# Shaping a nanobody against a Helicobacter metallopeptidase

The surface this nanobody covers lies along a helix near the start of the target chain and spreads onto a neighboring loop and strands. It mixes greasy side chains with polar groups and exposed backbone. The target is an M67 family metallopeptidase from Helicobacter, or possibly one domain of it.

Target sequence: MCLKLSTQHYQALLEHATKDSKLECCGYLLGYSQQNQNILNSIYPMRNAHSFPQTHFAFVPQEQLQVFHHCKSQNLQIIGIYHSHPSSPPIPSKEDLRFAYFEELSFLIISLQYGINLASYRISHNHTREERIEILGNSLR

Starting nanobody: QVQLVESGGGLVQVGGSLRLSCVVSGSISGIGLLGWYRQAPGKRREMVADILSSGREIYAGSVKGRFTISRDNAKKTSYLQMNNVKPEDTGVYYCRLLLGEPYWGQGTQVTVSS

A model of the two together, with the target as the first chain:
């Protein structure tokens, strides 16, 4: 199992995560699932609506509905969620486990602790599994 | 298949300047996060500076205003211009490419002497 994204997607994720590096950024990964692979088509940056955005993230339900509508209109799937950890490692927190019932989704974490590092996970109520991130050099052209 | 080769390390006097270079070889062209990390004896490897392919620069607080990172995507090269160096800048400097996973050079020694 793997998360596949382009170099342009990769750069966009890094730009979002570092724009305000003291706060968690967040958003959706949109694309297609195929043969236990999540293939990114586009990112959908989201506002972090959490009252403690330094260490947490949350979405506004009305803004989540906009993403679902966008996916339907563009024939895309939500294939994952991304967020950043300004001061912790790229490992799911206990609160990140709230996504455990979305086992098919990629959960991408961008850590800014001691430099920039990334990891992606599939989360179930029984366990968290790290998945490989594959970057495709020219898939957007 | 990806290799990173640092150069430009050496002995430099306190207050002096030094320029490090890192050449990335392989089929990865101009993409990924390039950076410089350093390790002093008995300490963990720490970030000095990172630069996105867009040219956006990120610095550790201890070097901000003294060091400048840059990149030349056509040459697959990153540079670290070290100005006004201090004794605490002594260490092994590693080039890093982050492209999904981290790739590291073998390091170049920088020694700041009084």
């Amino acid at each position: 199992m793997c998360l596949k994204l382009s170099t342009q997607h990769y750069q966009a994720l890094l730009e979002h995560a570092t724009k305000d590096s003291k706060l968690e950024c967040c958003g959706y990964l949109l694309g297609y699932s195929q043969q236990n692979q999540n293939i990114l088509n586009s990112i959908y940056p989201m506002r972090n609506a959490h009252s403690f955005p330094q260490t947490h993230f949350a979405f506004v339900p009305q803004e989540q509905l906009q993403v679902f509508h966008h996916c339907k209109s563009q024939n895309l799937q939500i294939i994952g969620i991304y967020h950043s950890h300004p001061s912790s490692p790229p490992i799911p927190s206990k609160e990140d486990l709230r996504f455990a019932y979305f086992e098919e989704l990629s959960f991408l974490i961008i850590s800014l602790q001691y430099g920039i590092n990334l990891a992606s996970y599939r989360i179930s109520h029984n366990h968290t599994r790290e998945e490989r991130i594959e970057i495709l050099g020219n898939s957007l052209r | 298949q990806v290799q990173l080769v640092e150069s430009g390390g050496g002995l430099v006097q306190v207050g002096g300047s030094l320029r490090l270079s890192c050449v990335v070889s392989g089929s990865i062209s101009g993409i990924g996060l390039l950076g410089w990390y350093r390790q002093a004896p008995g300490k963990r490897r720490e970030m000095v500076a990172d630069i996105l392919s867009s040219g956006r620069e990120i610095y550790a607080g201890s070097v901000k205003g003294r060091f400048t990172i840059s990149r030349d995507n056509a040459k697959k090269t990153s540079y670290l211009q070290m100005n006004n160096v201090k004794p605490e800048d002594t260490g092994v400097y590693y080039c890093r490419l982050l492209l999904g996973e981290p790739y590291w050079g073998q390091g170049t020694q920088v020694t700041v002497s009084s």

All structures and binding outcomes here are computed, not measured. Residues are numbered sequentially along each chain, without an antibody numbering scheme, and CDR1, CDR2 and CDR3 are the nanobody's binding loops. At each step, a script edits the working design, meaning the best one so far.

## 1. Is the Leu52Phe, Arg56Tyr variant a weaker or stronger partner for the target?

Much weaker, the prediction says. In the starting CDR2, Leu52 rests against target Leu14 and Glu15, while Arg56 forms a salt bridge with Glu15 and hydrogen-bonds to target Thr18. The variant has no reliable placement on the target. Tyrosine cannot supply arginine's positive charge, and phenylalanine may crowd the helix, but either edit could be responsible.

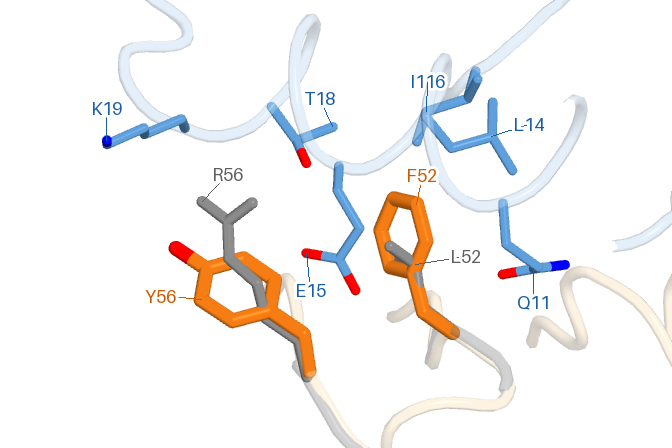
Arg56Tyr and Leu52Phe laid onto the earlier pose near target Leu14, Glu15 and Thr18, with old side chains gray, new ones orange and target residues blue. Only one of the repeated predictions is pictured each time, with dashes for its possible hydrogen bonds; the discussion ignores those that don't recur across predictions.

## 2. How would binding shift if the nanobody took on Ile58Leu?

It is predicted to strengthen. Ile58 in CDR2 leans on target Thr18, and leucine keeps that contact while also reaching target Ile116. Leucine branches farther from the backbone, which may suit the space between them.

Elsewhere, binder Asp50 gains a hydrogen bond to the Ile116 backbone, binder Met47 meets target Tyr114, and the backbone of binder Ile31 bonds to target Gln11. Binder Arg56 gives up its bond to the Thr18 backbone. Leu58 joins the working design.

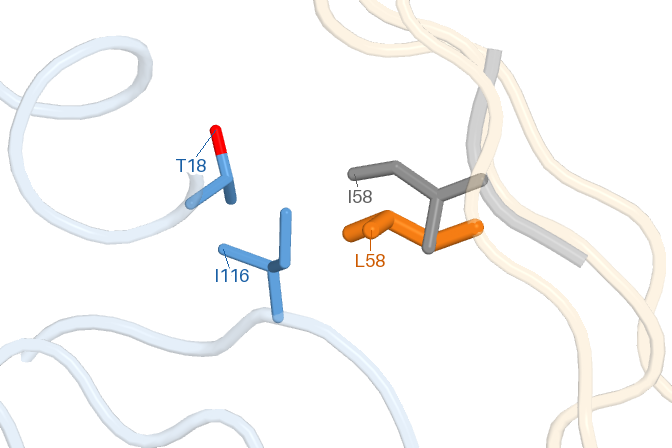
Ile58Leu beside target Thr18 and Ile116.

## 3. Following Asp50Ala, Ser54Arg, Arg56His and Leu58Val, how does binding compare with the working design?

It is predicted to be far worse, and the binding arrangement becomes uncertain. Alanine cannot make Asp50's bond to the target Ile116 backbone, and valine has less reach than Leu58. Binder Ser54 and Arg56 both engage target Glu15, and moving the arginine to position 54 evidently does not rescue this combination.

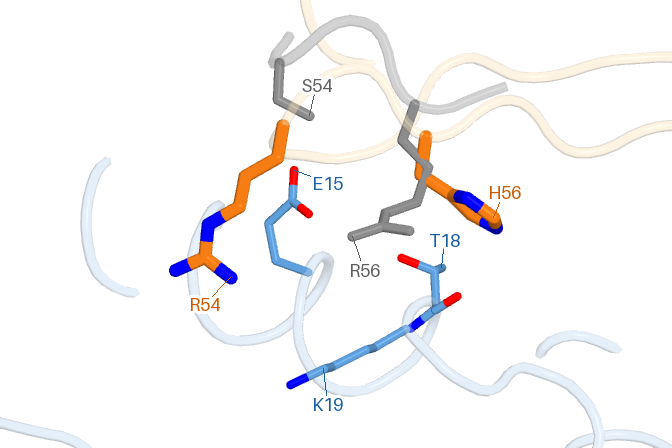
Arg56His and Ser54Arg laid onto the earlier pose near target Glu15, Thr18 and Lys19.

## 4. Is the combination of Ile28Gln, Leu33Ile, Asp50Leu and Ser53Tyr an upgrade?

No, it is a large predicted downgrade. In the working design, Ile28 only grazes target Leu140, Leu33 and Asp50 hold target Ile116, and Ser53 hydrogen-bonds to target Gln11. No convincing complex emerges after the edits. Losing Asp50's polar group or forcing tyrosine into serine's small space could each explain that.

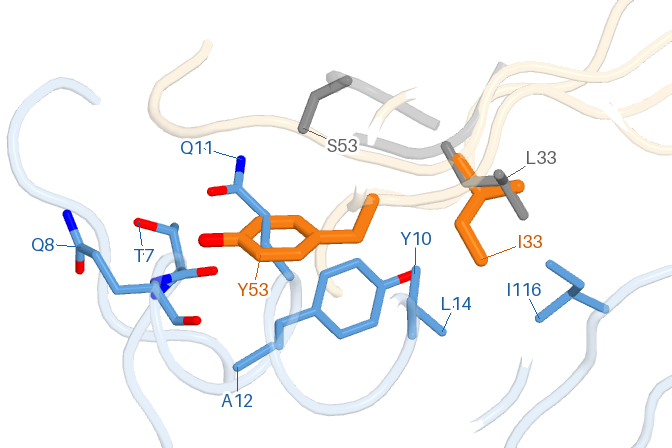
Ser53Tyr and Leu33Ile laid onto the earlier pose near target Tyr10, Gln11, Leu14 and Ile116.

## 5. Which word fits binding with Ser27Gly and Leu99Ile: stronger or weaker?

Weaker, by a wide predicted margin. Ser27 in CDR1 hydrogen-bonds to the backbone of target Arg141, whereas glycine makes no lasting contact. Leu99 in CDR3 touches target Tyr10 and Ile135, but isoleucine keeps only Ile135. Binder Met47 also loses target Tyr114. The interface thins in several places, so neither edit can be singled out.

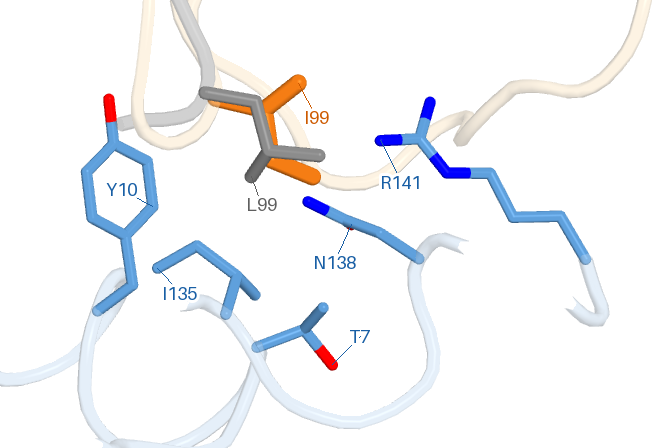
Leu99Ile near target Tyr10 and Ile135.

## 6. Does Gly100Ser make a weaker or stronger partner?

Weaker, it appears from the prediction. Gly100 in CDR3 just brushes target Tyr10 and Ile135. Serine settles against target Ile133 and hydrogen-bonds to its backbone, and binder Arg56 regains its bond to the target Thr18 backbone.

However, binder Asp50 and Leu58 both let go of target Ile116, and binder Met47 leaves target Tyr114. In this setting, the local gain seems to cost the grip on the target's loop. The working design keeps its glycine.

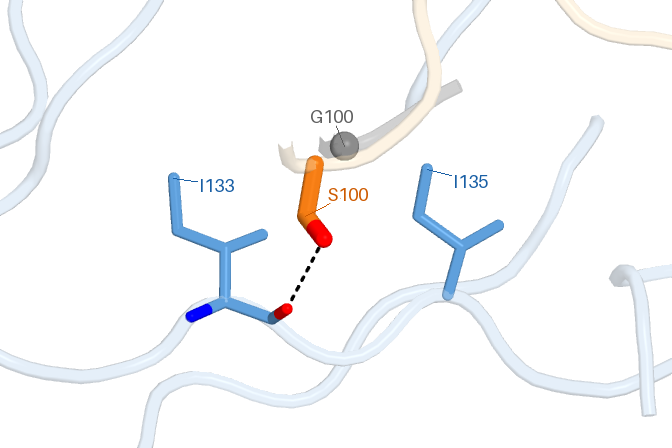
Gly100Ser beside target Ile133 and Ile135.

## 7. What would Leu52Phe, Leu58Ile, Leu98Phe and Leu99Ser do to binding?

They are expected to weaken it sharply, leaving no dependable bound position. All these leucines provide greasy contact: Leu52 with target Leu14, Leu58 and Leu98 with target Ile116, and Leu99 with target Tyr10 and Ile135. The rings may be too bulky and the serine too small and polar, while returning to Ile58 reverses an earlier gain.

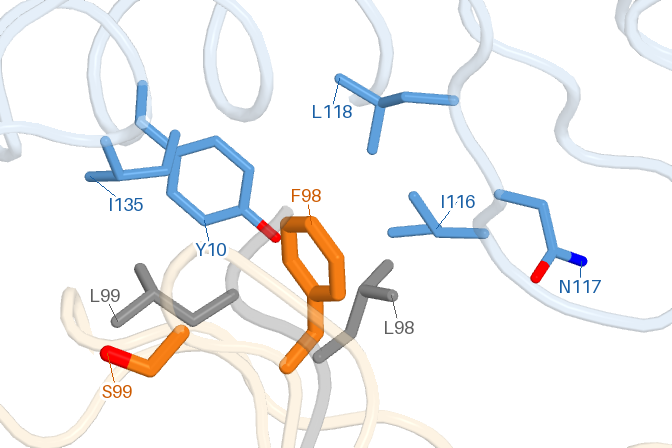
Leu98Phe and Leu99Ser laid onto the earlier pose near target Tyr10, Ile116 and Ile135.

## 8. After Gly30Leu, Ile31Leu, Leu33Tyr and Leu98Phe, how does the nanobody compare?

Its predicted binding falls far below the working design's. Before the edits, Gly30 has no steady partner, Ile31 touches target Thr7 and Gln11, and Leu33 and Leu98 share target Ile116. Placing aromatic rings on both of those last positions might overfill the space, though the variant's placement is too doubtful to tell.

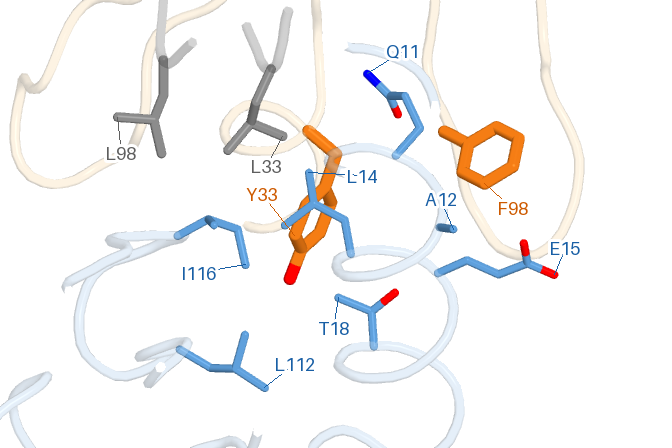
Leu33Tyr and Leu98Phe with target residues including Gln11, Leu14 and Ile116.

## 9. Is Leu99Asp with Gly100His an upgrade?

No, the calculation makes it a steep downgrade, with no trustworthy docking. Binder Leu99 lies against target Tyr10 and Ile135, which binder Gly100 touches lightly. Aspartate would put a negative charge against this hydrophobic patch, a plausible penalty, and histidine adds a ring where there was no side chain.

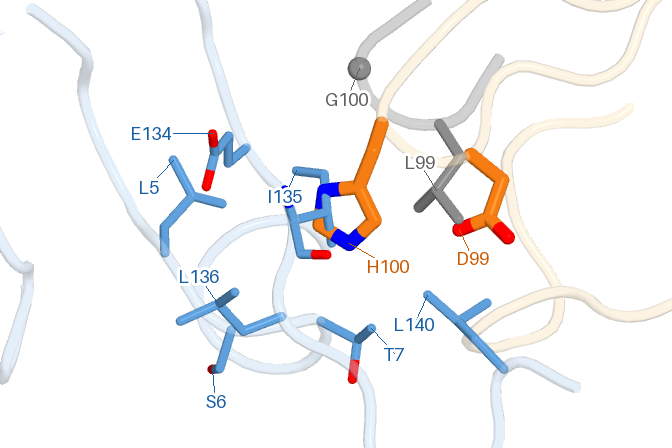
Gly100His and Leu99Asp laid onto the earlier pose near target Thr7, Glu134 and Ile135.

## 10. Stronger or weaker: which describes Ser53Phe, Arg96Tyr, Leu98Ile and Leu99Thr together?

Far weaker, as modelled. Arg96 in CDR3 hydrogen-bonds to target Asn117 and the Ile116 backbone, an arrangement tyrosine is unlikely to copy. Phenylalanine cannot make Ser53's bond to target Gln11, and the other edits reshape the leucines facing target Ile116 and Ile135. The variant finds no settled position, and the causes cannot be separated.

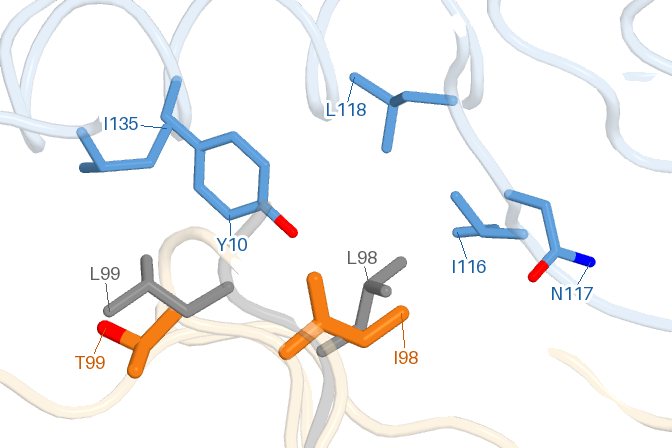
Leu98Ile and Leu99Thr laid onto the earlier pose near target Tyr10, Ile116 and Ile135.

## 11. Is the Ile31Gly, Leu33Val variant a weaker or stronger partner?

Stronger, according to the prediction. Ile31 in CDR1 rests on target Thr7 and bonds through its backbone to target Gln11, while glycine only skims Thr7, Tyr10 and Gln11. Val33 keeps Leu33's contact with target Ile116.

The contacts alone do not explain the gain. Smaller side chains may let CDR1 sit more comfortably against the helix. Both edits enter the working design.

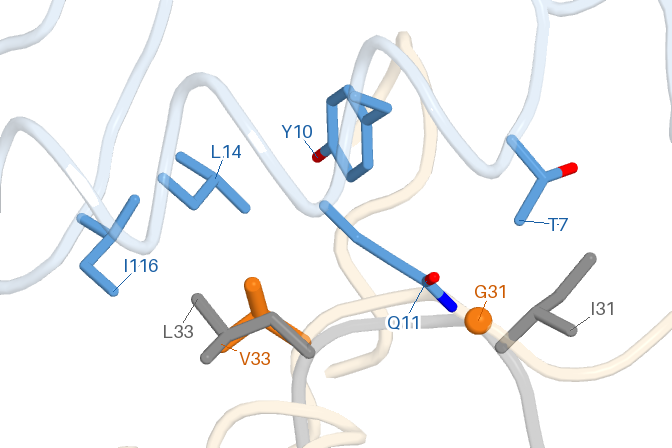
Leu33Val and Ile31Gly near target Thr7, Tyr10, Gln11 and Ile116.

## 12. How would binding respond to Gly30Asp, Leu34Met, Leu99Phe and Gly100Ser?

It should strengthen, by the calculation. Neither Asp30 nor Met34 holds a steady contact with the target. Phe99 keeps leucine's contact with target Ile135 and trades close contact with target Tyr10 for a hydrogen bond from its own backbone, while binder Val33 now rests against Tyr10. Ser100 bonds to the backbone of target Ile133 and nestles against Ile133 and Ile135.

Unlike in step 6, the serine arrives with the grip on target Ile116 intact. Its value may depend on its neighbors, though no single edit can take the credit. All four carry forward.

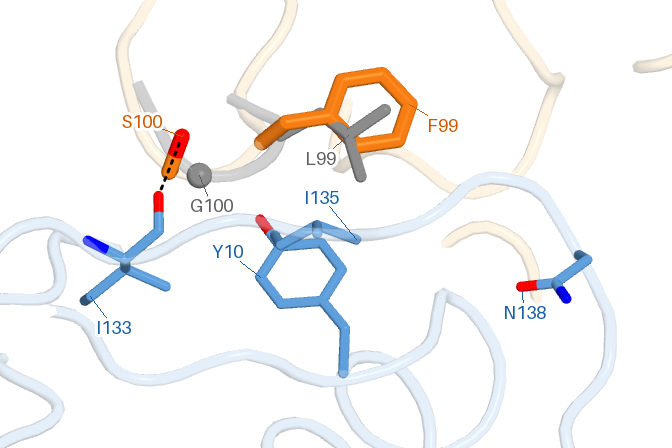
Leu99Phe and Gly100Ser near target Tyr10, Ile133 and Ile135.

## 13. Following Ser100Val, how does binding compare with the working design?

It is predicted to be about the same. Valine loses serine's bond to the target Ile133 backbone but still touches Ile133 and Ile135. It also reaches target Tyr10 and bonds to it through its own backbone. Binder Phe99 swaps its Tyr10 bond for close contact with Tyr10 and target Thr7, and binder Val33 loses Tyr10. The trades seem to cancel, and Ser100 stays.

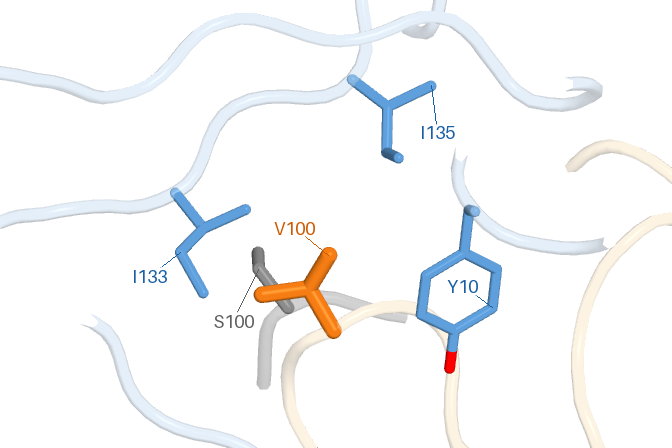
Ser100Val near target Tyr10, Ile133 and Ile135.

## 14. Is Gly32Leu with Leu98Ile an upgrade?

No, it is a major predicted downgrade. Binder Gly32 sits just within reach of target Tyr10, while binder Leu98 bonds to Tyr10 through its backbone and presses against target Ile116. The variant cannot be placed with any certainty. A leucine at 32 may crowd the tyrosine, or isoleucine's branch near the backbone may disturb the fit at 98.

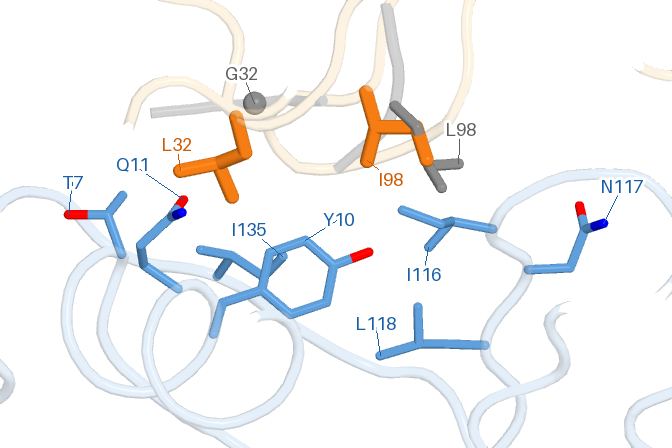
Leu98Ile and Gly32Leu near target Tyr10, Gln11 and Ile116.

## 15. Which word suits binding with Gly31Asn, Arg56Met, Leu98Trp and Ser100Val: stronger or weaker?

Weaker, and greatly so in the prediction, with no credible bound arrangement. Valine at 100 is tolerated alone, so suspicion falls on the other edits. Methionine removes Arg56's salt bridge to target Glu15, tryptophan is much larger than the leucine beside target Ile116, and asparagine adds bulk where Gly31 skims the helix.

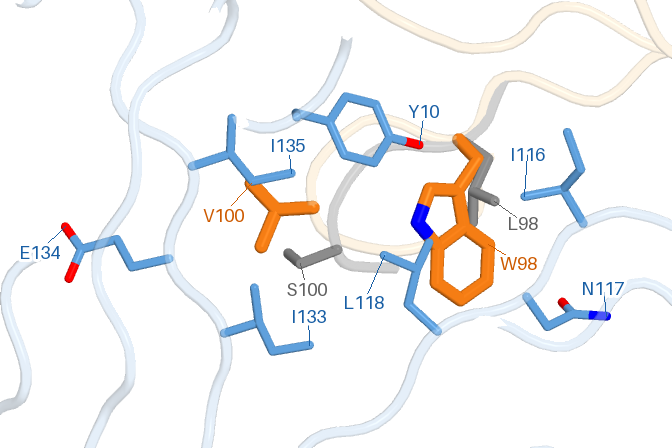
Leu98Trp and Ser100Val laid onto the earlier pose near target Tyr10, Ile116, Ile133 and Ile135.

## What this target wants

The best design is the one from step 12, carrying Gly30Asp, Ile31Gly, Leu33Val, Leu34Met, Ile58Leu, Leu99Phe and Gly100Ser. It is predicted to bind far better than the start, with a confidently modelled interface.

Final nanobody: QVQLVESGGGLVQVGGSLRLSCVVSGSISDGGVMGWYRQAPGKRREMVADILSSGRELYAGSVKGRFTISRDNAKKTSYLQMNNVKPEDTGVYYCRLLFSEPYWGQGTQVTVSS

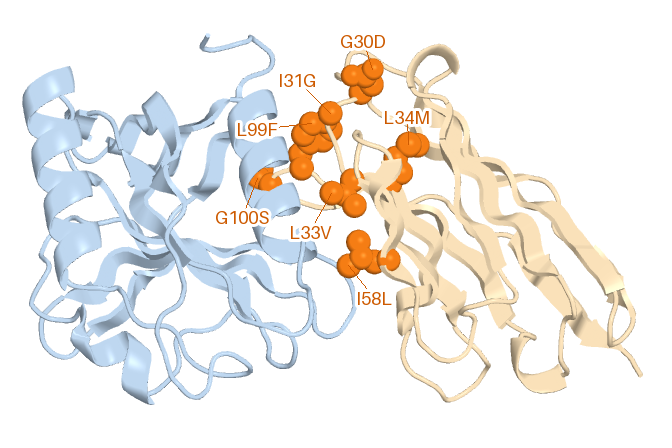
The final complex, with the target pale blue, the binder pale orange and side chains that differ from the start as orange spheres.

The predictions favor surrounding target Ile116 with moderately sized hydrophobic side chains, namely binder Val33, Leu58 and Leu98, while binder Asp50 and Arg96 hydrogen-bond to its backbone. Framework Met47 covers the neighboring target Tyr114 and Gly115.

Along the helix, they favor binder Leu52 against target Leu14, small polar serines at 53 and 54 for target Gln11 and Glu15, and a long, positive Arg56 for target Glu15 and Thr18. CDR1 fares best with small residues at 31 to 33. In CDR3, the backbone at 98 and 99 bonds to target Tyr10, and a hydrophobic side chain at 99 covers target Ile135. Serine and valine serve equally at 100 in the final setting.

The predictions argue against replacing binder Asp50, Arg56 or Leu98, adding aromatic bulk at 33, 52 or 53, and making position 99 polar. Those warnings come from combined edits, so the individual culprits remain uncertain. They also caution against accepting a new hydrogen bond that comes with a looser hold on target Ile116.